# Side-chain substitutions in an antibody Fv against thioredoxin

The target was thioredoxin from Cellulomonas: MSTVDVTDLTFEHEVLRSDLPVVVDFWAEWCGPCRLVSPVIEELSEEYAGRVKFVKVDTEENPGLREDMRVQSIPYLAFFTGGELENGLIGARPKAVIKEAVEELLAARETQSGS

The starting Fv, numbered sequentially along each chain: VH: QVQLVQSGSELKKPGASVKVSCKASGYTSISNRINWVRQAPGQGLEWMGWISMVTGEPTYAQGFTGRFVFSLDTSVSTAYLQISSLKAEDTAVYYCARFSFGQLPSPDTERQGGVWGQGTTVTVSS VL: DIQMTQSPSTLSASVGDRVTITCRASQSVTKRLAWYQQKPGKAPKLLIYKATNLQSGVPSRFSGSGSGTEFTLTISSLQPDDFATYYCQQYGRLPYTFGQGTKLEIK

Here is the predicted structure of the unmutated complex.
């Protein structure tokens, strides 16, 4: 499954109320390093289809989320389970680092799903 | 700024009920679980569970699945702990807390994680 | 459930001493470990989160180390204000669990 664009209006439904763990990619068109991360996020969205939801938030179009999430630097990846922010990665990171964070998010599902 | 302000201390008789409140100020999109922690006199800290401010769904630790009820009133950003059929062994300080500790490399760790209410002493005696 | 075992249970030390408190987890909690200070009649105060990160406003004489199953809290030069009980807490797996506490007494 490819990534889903999320806005200030859809964030609660798409991220906080998701039945799956969610990875949120905060980006902007002017952000050079964000262009390195986008293809990795697309690859991972396909690799983890049905297990992890990958969404993108354009920080220029969604200033509410930028402020609420206190996004001070992009690219920024935010990791959610059960409506709670569990982890974050700042900057353009290699696929292996991002994938390791995804695997940690899945392993922590006992704290979310086993309740 | 996230702050947790709890209701005042309670003196109760066995068999009564008590409802402790925990008002959350500075609500955000990133930290939405209110944890409840018990500390009996002279004892350590014991996690009781949490309630999600987003979904209203409670999660209870195994020993707290009976007489202990978490609830939520979103209109006033307040979580509640209700204890029914009070026993002497329920005498404790009850804390609400947020545990979203600094997973973010951002300043919200100063405002979100590791925040505790001041505690509510519940005393159960004849 | 992940058991958290602190040592020592009680520690006596003098102002200026370097103090180390340890916390062992029965299973790996990665770096999802916090340290708290609690004074009588008060709520726990967060000192360290994510095993090594100093909470804002906490004096730099406090530090944390470790990952996985073994963790330490160090006070590099003990001050009179540091008399308290210290707890570790894992938040990596449900149920969240605390160590039994270490009471630090100043000689």
């Amino acid at each position: 499954m490819s990534t889903v664009d999320v806005t200030d209006l859809t964030f609660e439904h798409e991220v906080l109320r998701s039945d799956l763990p969610v990875v949120v990619d905060f980006w902007a068109e002017w952000c050079g390093p964000c262009r390195l991360v986008s293809p990795v996020i697309e690859e991972l969205s396909e690799e983890y289809a049905g297990r992890v939801k990958f969404v993108k938030v354009d920080t220029e179009e969604n200033p509410g989320l930028r402020e609420d999430m206190r996004v001070q630097s992009i690219p920024y990846l935010a990791f959610f389970t059960g409506g709670e922010l569990e982890n974050g990665l700042i900057g353009a990171r290699p696929k292996a680092v991002i994938k390791e964070a995804v695997e940690e998010l899945l392993a922590a599902r006992e704290t979310q799903s086993g309740s | 700024q996230v702050q947790l302000v709890q209701s005042g201390s309670e003196l109760k008789k066995p068999g009564a009920s008590v409802k402790v409140s925990c008002k959350a100020s500075g609500y955000t999109s990133i930290s939405n679980r209110i944890n409840w922690v018990r500390q009996a006199p002279g004892q350590g800290l014991e996690w009781m569970g949490w309630i999600s401010m987003v979904t209203g769904e409670p999660t209870y630790a195994q020993g707290f699945t009976g007489r202990f009820v978490f609830s939520l009133d979103t209109s006033v950003s307040t979580a509640y702990l209700q204890i029914s059929s009070l026993k002497a062994e329920d005498t404790a300080v009850y804390y609400c807390a947020r545990f979203s500790f600094g997973q973010l490399p951002s300043p919200d760790t100063e405002r979100q994680g590791g925040v505790w209410g001041q505690g509510t002493t519940v005393t159960v005696s004849s | 459930d992940i058991q958290m075992t602190q040592s020592p249970s009680t520690l006596s030390a003098s102002v200026g001493d370097r103090v180390t408190i340890t916390c062992r987890a029965s299973q790996s909690v990665t770096k999802r470990l916090a340290w708290y200070q609690q004074k009588p009649g008060k709520a726990p105060k967060l000192l360290i989160y994510k095993a090594t990160n100093l909470q804002s406003g906490v004096p730099s004489r406090f530090s944390g180390s470790g990952s996985g199953t073994e963790f330490t809290l160090t006070i590099s030069s003990l001050q009179p204000d540091d008399f308290a009980t210290y707890y570790c807490q894992q938040y990596g797996r449900l149920p969240y669990t605390f160590g039994q506490g270490t009471k630090l007494e100043i000689k």

All structures and binding outcomes were computed predictions, and none was measured.

## Design 1

The variant with VH I30->T and VL G92->Y was predicted to bind better than the starting Fv and became the parent. VH T30, also β-branched, preserved the packing on target M69 and L85 and the backbone hydrogen bond to L85. The backbone of VL Y92 bonded to target Q112, where glycine had made no steady contact. Neither substitution was tested alone.

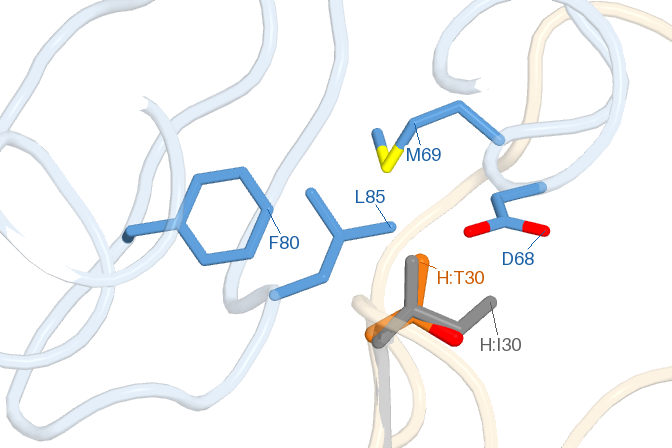
VH I30->T near target M69 and L85, with the old side chain gray, the new one orange and target residues blue. Here and below, any dashes link polar atoms that lie close in one sampled model; the text follows the consensus of the predictions, so the two can differ.

## Design 2

For VH G102->R, VH S106->G and VL L94->Y, the computed verdict was a large loss. No reliable complex emerged. In the parent, VH G102 formed a backbone hydrogen bond with target L85, an approach that may have left little room for arginine.

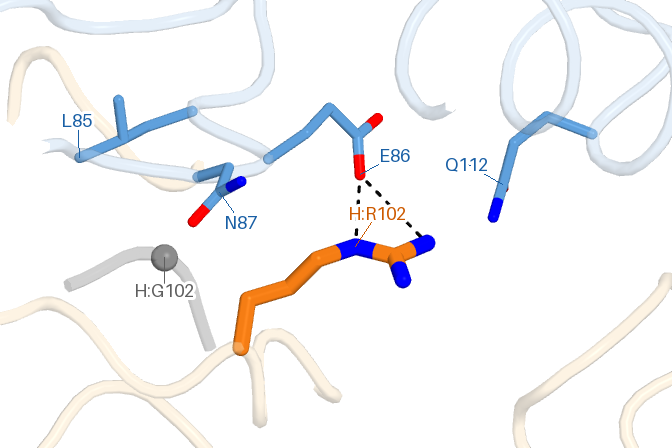
VH G102->R near target L85, E86 and N87.

## Design 3

Introducing VH S31->D, VL R32->Y and VL Y92->N sharply lowered predicted affinity and left the binding mode uncertain. VL R32 had formed salt bridges with target E86 and E104, while VH S31 had grazed target E84. Removing a positive charge and adding a negative one probably suited this acidic surface poorly.

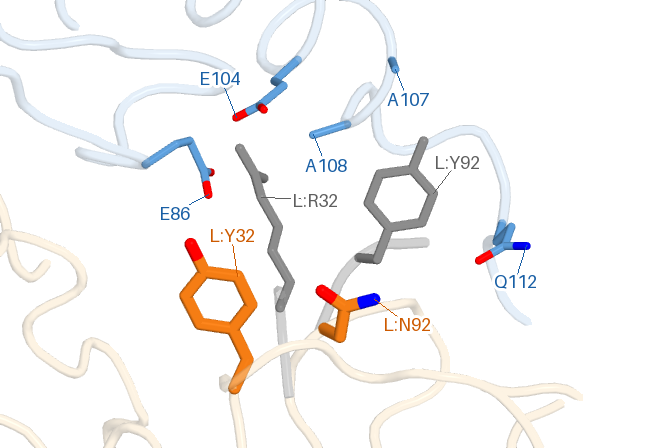
VL R32->Y and Y92->N near target E86, E104 and Q112.

## Design 4

Grafting VH G102->L and VL Y92->I onto the parent greatly loosened its modelled grip, and the Fv could not be placed reliably. The original residues had bonded through their backbones to target L85 and Q112, respectively. Branched side chains may have obstructed either approach.

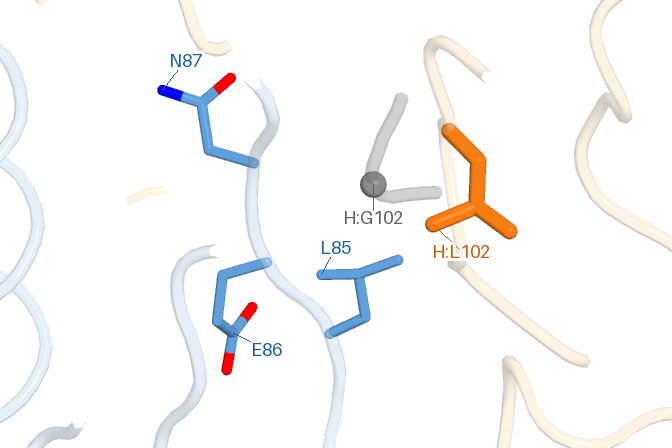
VH G102->L near target L85, E86 and N87.

## Design 5

Incorporating VH S29->T left predicted affinity about the same, so the parent was retained. Serine had hydrogen-bonded to target D68, whereas threonine, with its extra methyl group, packed on target F11 and M69. The polar and nonpolar contacts were apparently of similar value.

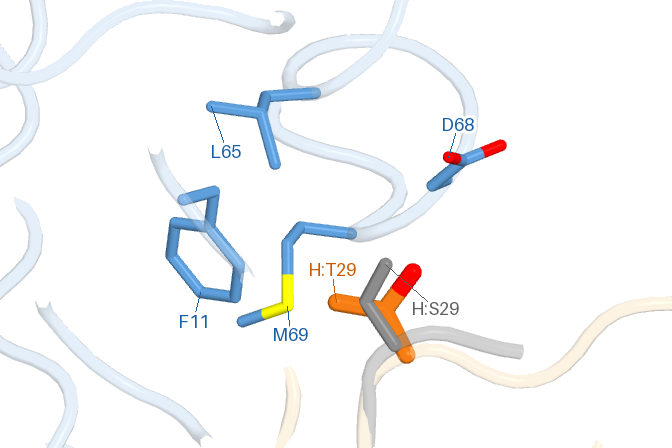
VH S29->T near target F11, D68 and M69.

## Design 6

As a result of VH R111->V, predicted affinity rose, giving a new parent. Neither side chain touched the target steadily, but VH P105 gained a backbone hydrogen bond with target Q72. The benefit may have come from reshaping CDR-H3 or from removing a positive charge that had lain near target R70 in the starting complex.

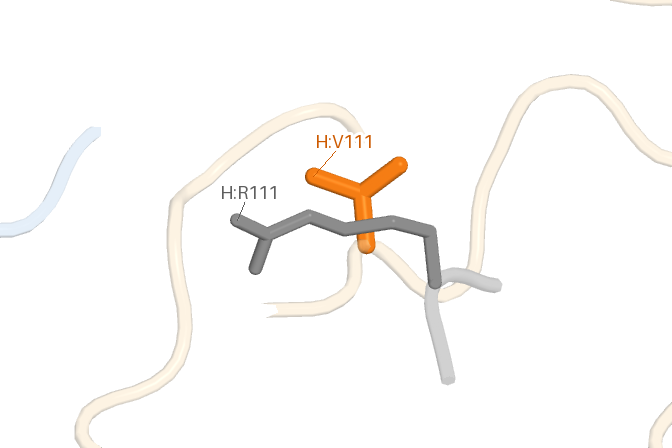
VH R111->V, with no target residue near enough to be drawn.

## Design 7

The variant with VH S29->Y, L104->I and P107->G was modelled as a better binder and became the parent. VH Y29 packed against target L65, D68 and M69, a patch serine had only brushed. VH I104 kept leucine's contacts with target R70 and L85, and VH G107 replaced proline's packing on target Q72 with a backbone hydrogen bond.

New hydrogen bonds also joined VH Q103 to the backbone of target G88, and VH S106 to target R70. A more flexible loop may have seated better, although the individual contributions were unresolved.

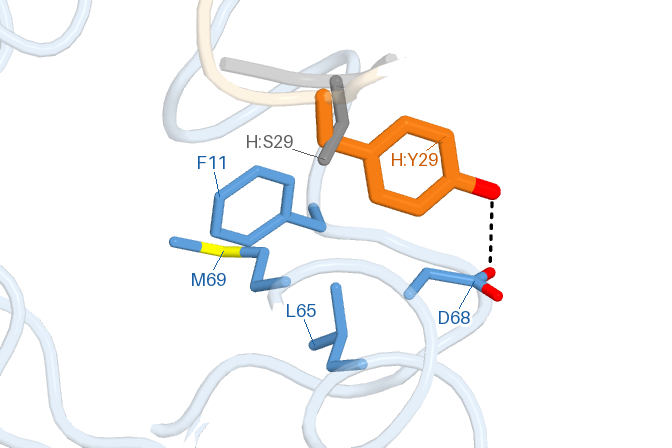
VH S29->Y near target L65, D68 and M69.

## Design 8

VH S100->G with Q103->L was scored as a large predicted loss. Their polar side chains had hydrogen-bonded to the backbone of target L85 and G88, respectively, which neither replacement side chain could do. VH G102 also lost its bond to target L85. Leucine's new packing on target G88 and I90 apparently did not compensate.

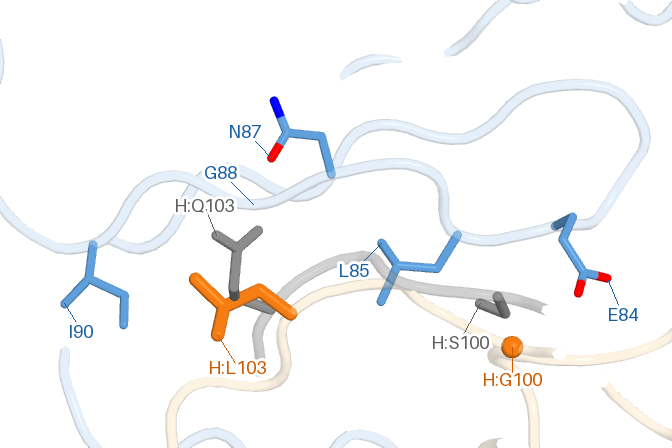
VH S100->G and Q103->L near target E84, L85, G88 and I90.

## Design 9

Introducing VH S100->T, F101->L and G107->V greatly reduced expected affinity. Threonine retained a hydroxyl but lost serine's contacts with target E84 and L85. Leucine lost phenylalanine's faint contacts, and valine lost the backbone bond to target Q72. Neighboring contacts also disappeared, suggesting that the β-branched replacements had distorted CDR-H3.

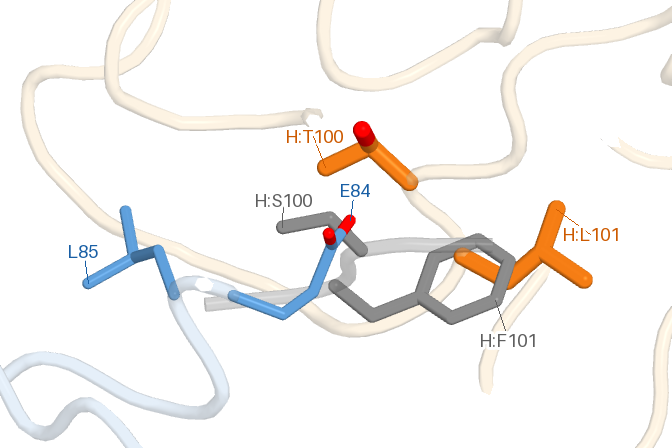
VH S100->T and F101->L near target E84 and L85.

## Design 10

Grafting VH Y29->S and G107->E onto the parent left its modelled grip essentially unchanged, and neither was kept. Serine gave up the packing on target L65, D68 and M69, while glutamate maintained the backbone bond to target Q72. Neither the tyrosine nor the glycine seemed essential, although opposing effects could have cancelled.

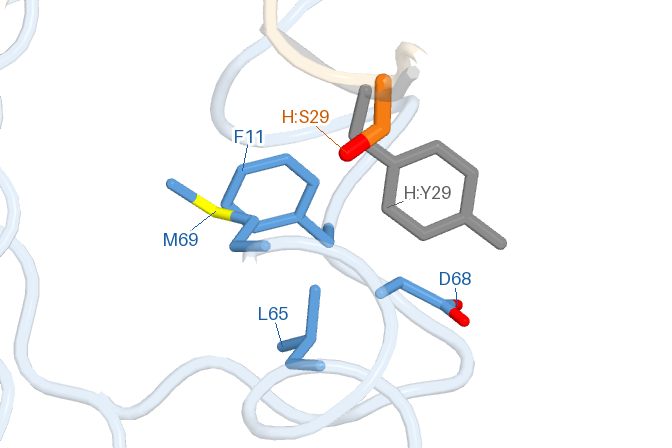
VH Y29->S near target L65, D68 and M69.

## Design 11

Incorporating VH G102->D alone cut predicted affinity sharply. Aspartate packed on target L85 but lost glycine's backbone bond to it, and VH Q103, I104 and S106 lost contacts too. Since the arginine and leucine variants had also fared badly, the likely problem was having any side chain here, whatever its charge.

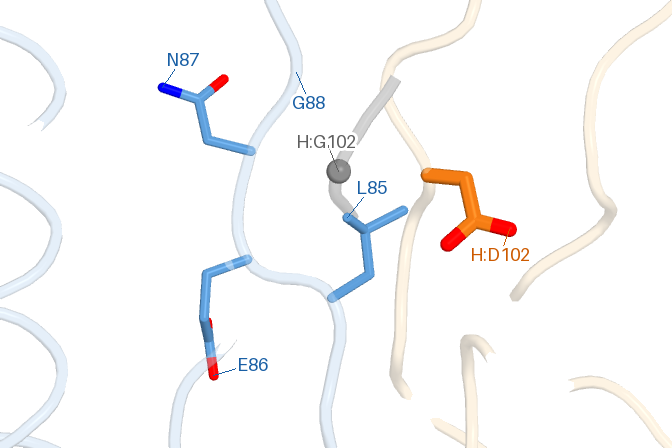
VH G102->D near target L85, E86 and G88.

## Design 12

As a result of VH R33->S, VL R32->H and VL L94->V, much of the predicted affinity was lost. The Fv docked differently, with VL H32 beside target E60, E61 and P63, and VL V94 on target E67 instead of Q112. Both arginines had formed salt bridges with target E86 and had probably helped fix the original orientation.

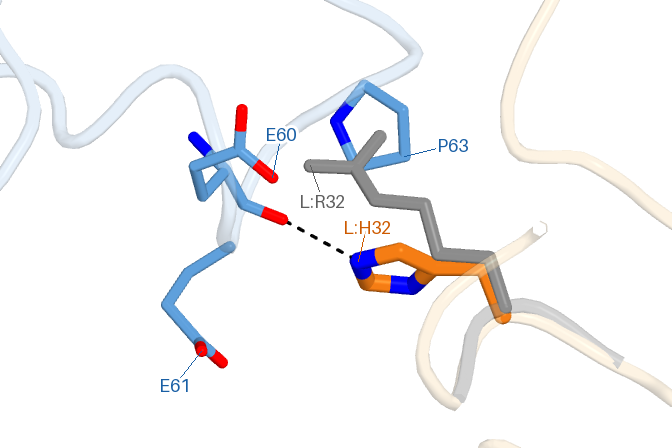
VL R32->H near target E60, E61 and P63, with the old binder superimposed on the new pose.

## Design 13

The VH P105->I variant was predicted to bind far worse than the parent. Isoleucine still packed on target Y76 and I90, but lost proline's contact with target V71 and its backbone bond with target Q72. Hydrophobicity alone seemed insufficient, suggesting that the proline ring also shaped the loop.

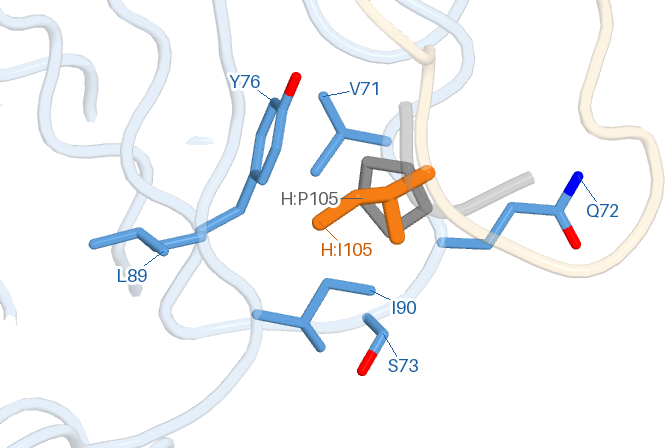
VH P105->I near target V71, Q72, Y76 and I90.

## Design 14

For VH T30->I with VL R32->G, the computed verdict was a large loss. Isoleucine reproduced threonine's contacts with target M69 and L85, whereas glycine abolished the salt bridges to target E86 and E104. The missing arginine was the likelier cause, though it was not tested separately.

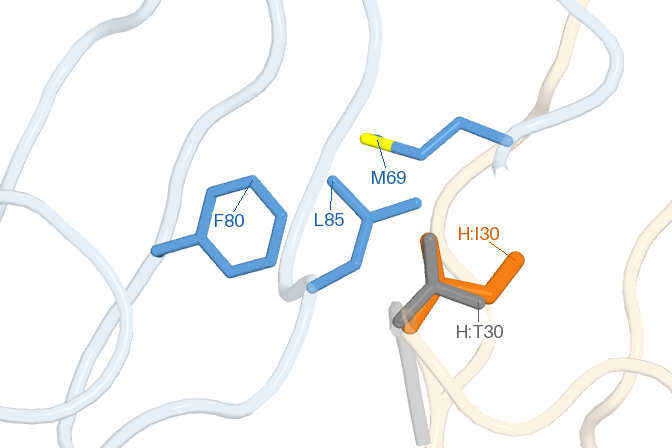
VH T30->I near target M69, F80 and L85.

## Design 15

Introducing VH Y29->W and Q103->L lowered predicted affinity. Tryptophan kept tyrosine's packing, reached target F11, E12 and L16, and hydrogen-bonded to target D68. Leucine kept the backbone bond to target Y76 but lost the side-chain bond to target G88. Broader packing by CDR-H1 thus did not ensure a better design.

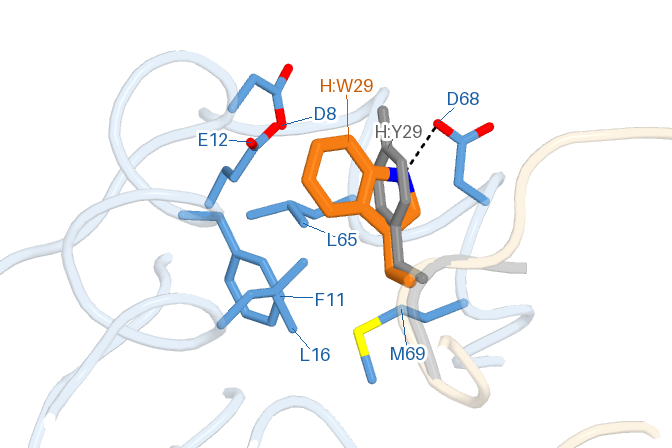
VH Y29->W near target F11, E12, L16, D68 and M69.

## Design 16

Grafting VH S100->R, VH S106->T and VL R93->L onto the parent loosened its modelled grip. The Fv shifted, and the original residues' hydrogen bonds to target L85, R70 and A107, respectively, disappeared. VH T106 packed on target L85 and VL L93 on target T111 instead. Arginine may have fitted poorly where the small serine had bonded.

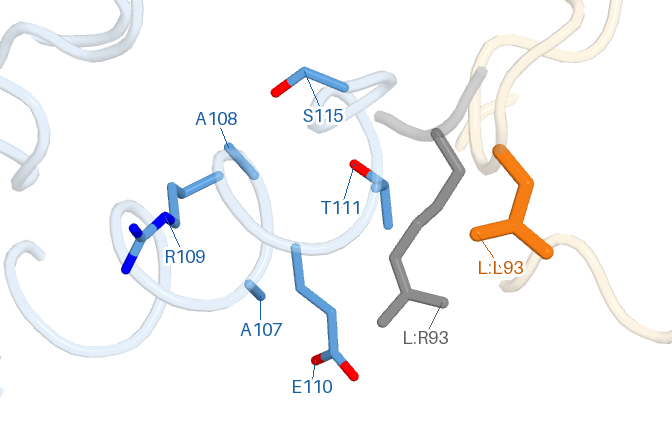
VL R93->L near target A107, A108 and T111.

## Design 17

Incorporating VH Y29->F and P105->Y greatly reduced predicted affinity. Phenylalanine stayed on roughly the same patch, exchanging target M69 for F11. VH Y105, however, left target V71, Q72, Y76 and I90 to pack on R70. As in design 13, replacing the proline plausibly disturbed the loop.

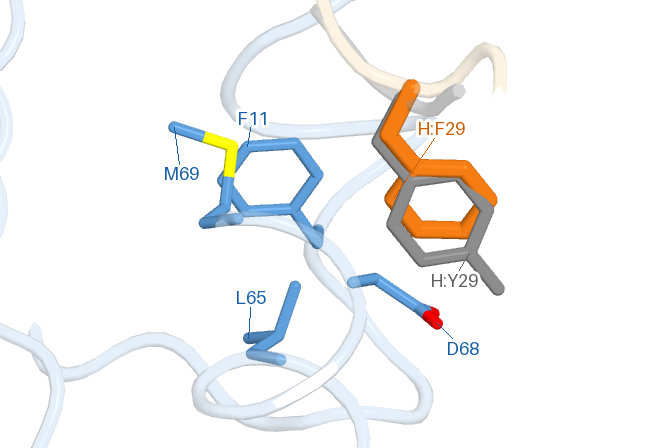
VH Y29->F near target F11, L65, D68 and M69.

## What the predictions favored

Design 7 was the best overall, with a confidently modelled interface and much stronger predicted binding than the starting Fv. It carried VH S29->Y, I30->T, L104->I, P107->G and R111->V, together with VL G92->Y.

Its sequences were: VH: QVQLVQSGSELKKPGASVKVSCKASGYTYTSNRINWVRQAPGQGLEWMGWISMVTGEPTYAQGFTGRFVFSLDTSVSTAYLQISSLKAEDTAVYYCARFSFGQIPSGDTEVQGGVWGQGTTVTVSS VL: DIQMTQSPSTLSASVGDRVTITCRASQSVTKRLAWYQQKPGKAPKLLIYKATNLQSGVPSRFSGSGSGTEFTLTISSLQPDDFATYYCQQYYRLPYTFGQGTKLEIK

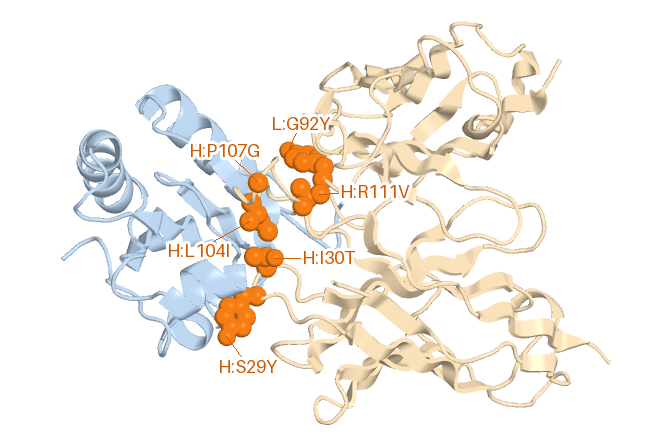
The final complex, with the target pale blue, the binder pale orange and side chains differing from the start shown as orange spheres.

The predictions favored a binder that hydrogen-bonded to the target strand from E84 to G88. This called for glycine at VH 102 and apparently for serine at VH 100 and glutamine at VH 103, with VH T30 also bonding to the backbone of target L85. Proline at VH 105 suited target V71, Y76 and I90, while VH I104 and S106 engaged target R70. Arginines at VH 33 and VL 32 complemented target E86, with VL R32 also reaching target E104.

VH 29 and 107 appeared more tolerant, and VH 111 fared better as valine than as arginine. The changes to avoid were adding a side chain at VH 102, replacing VH P105 and, on the evidence of combined substitutions, removing the arginines at VH 33 and VL 32 or trading the polar side chains of CDR-H3 for hydrophobic packing.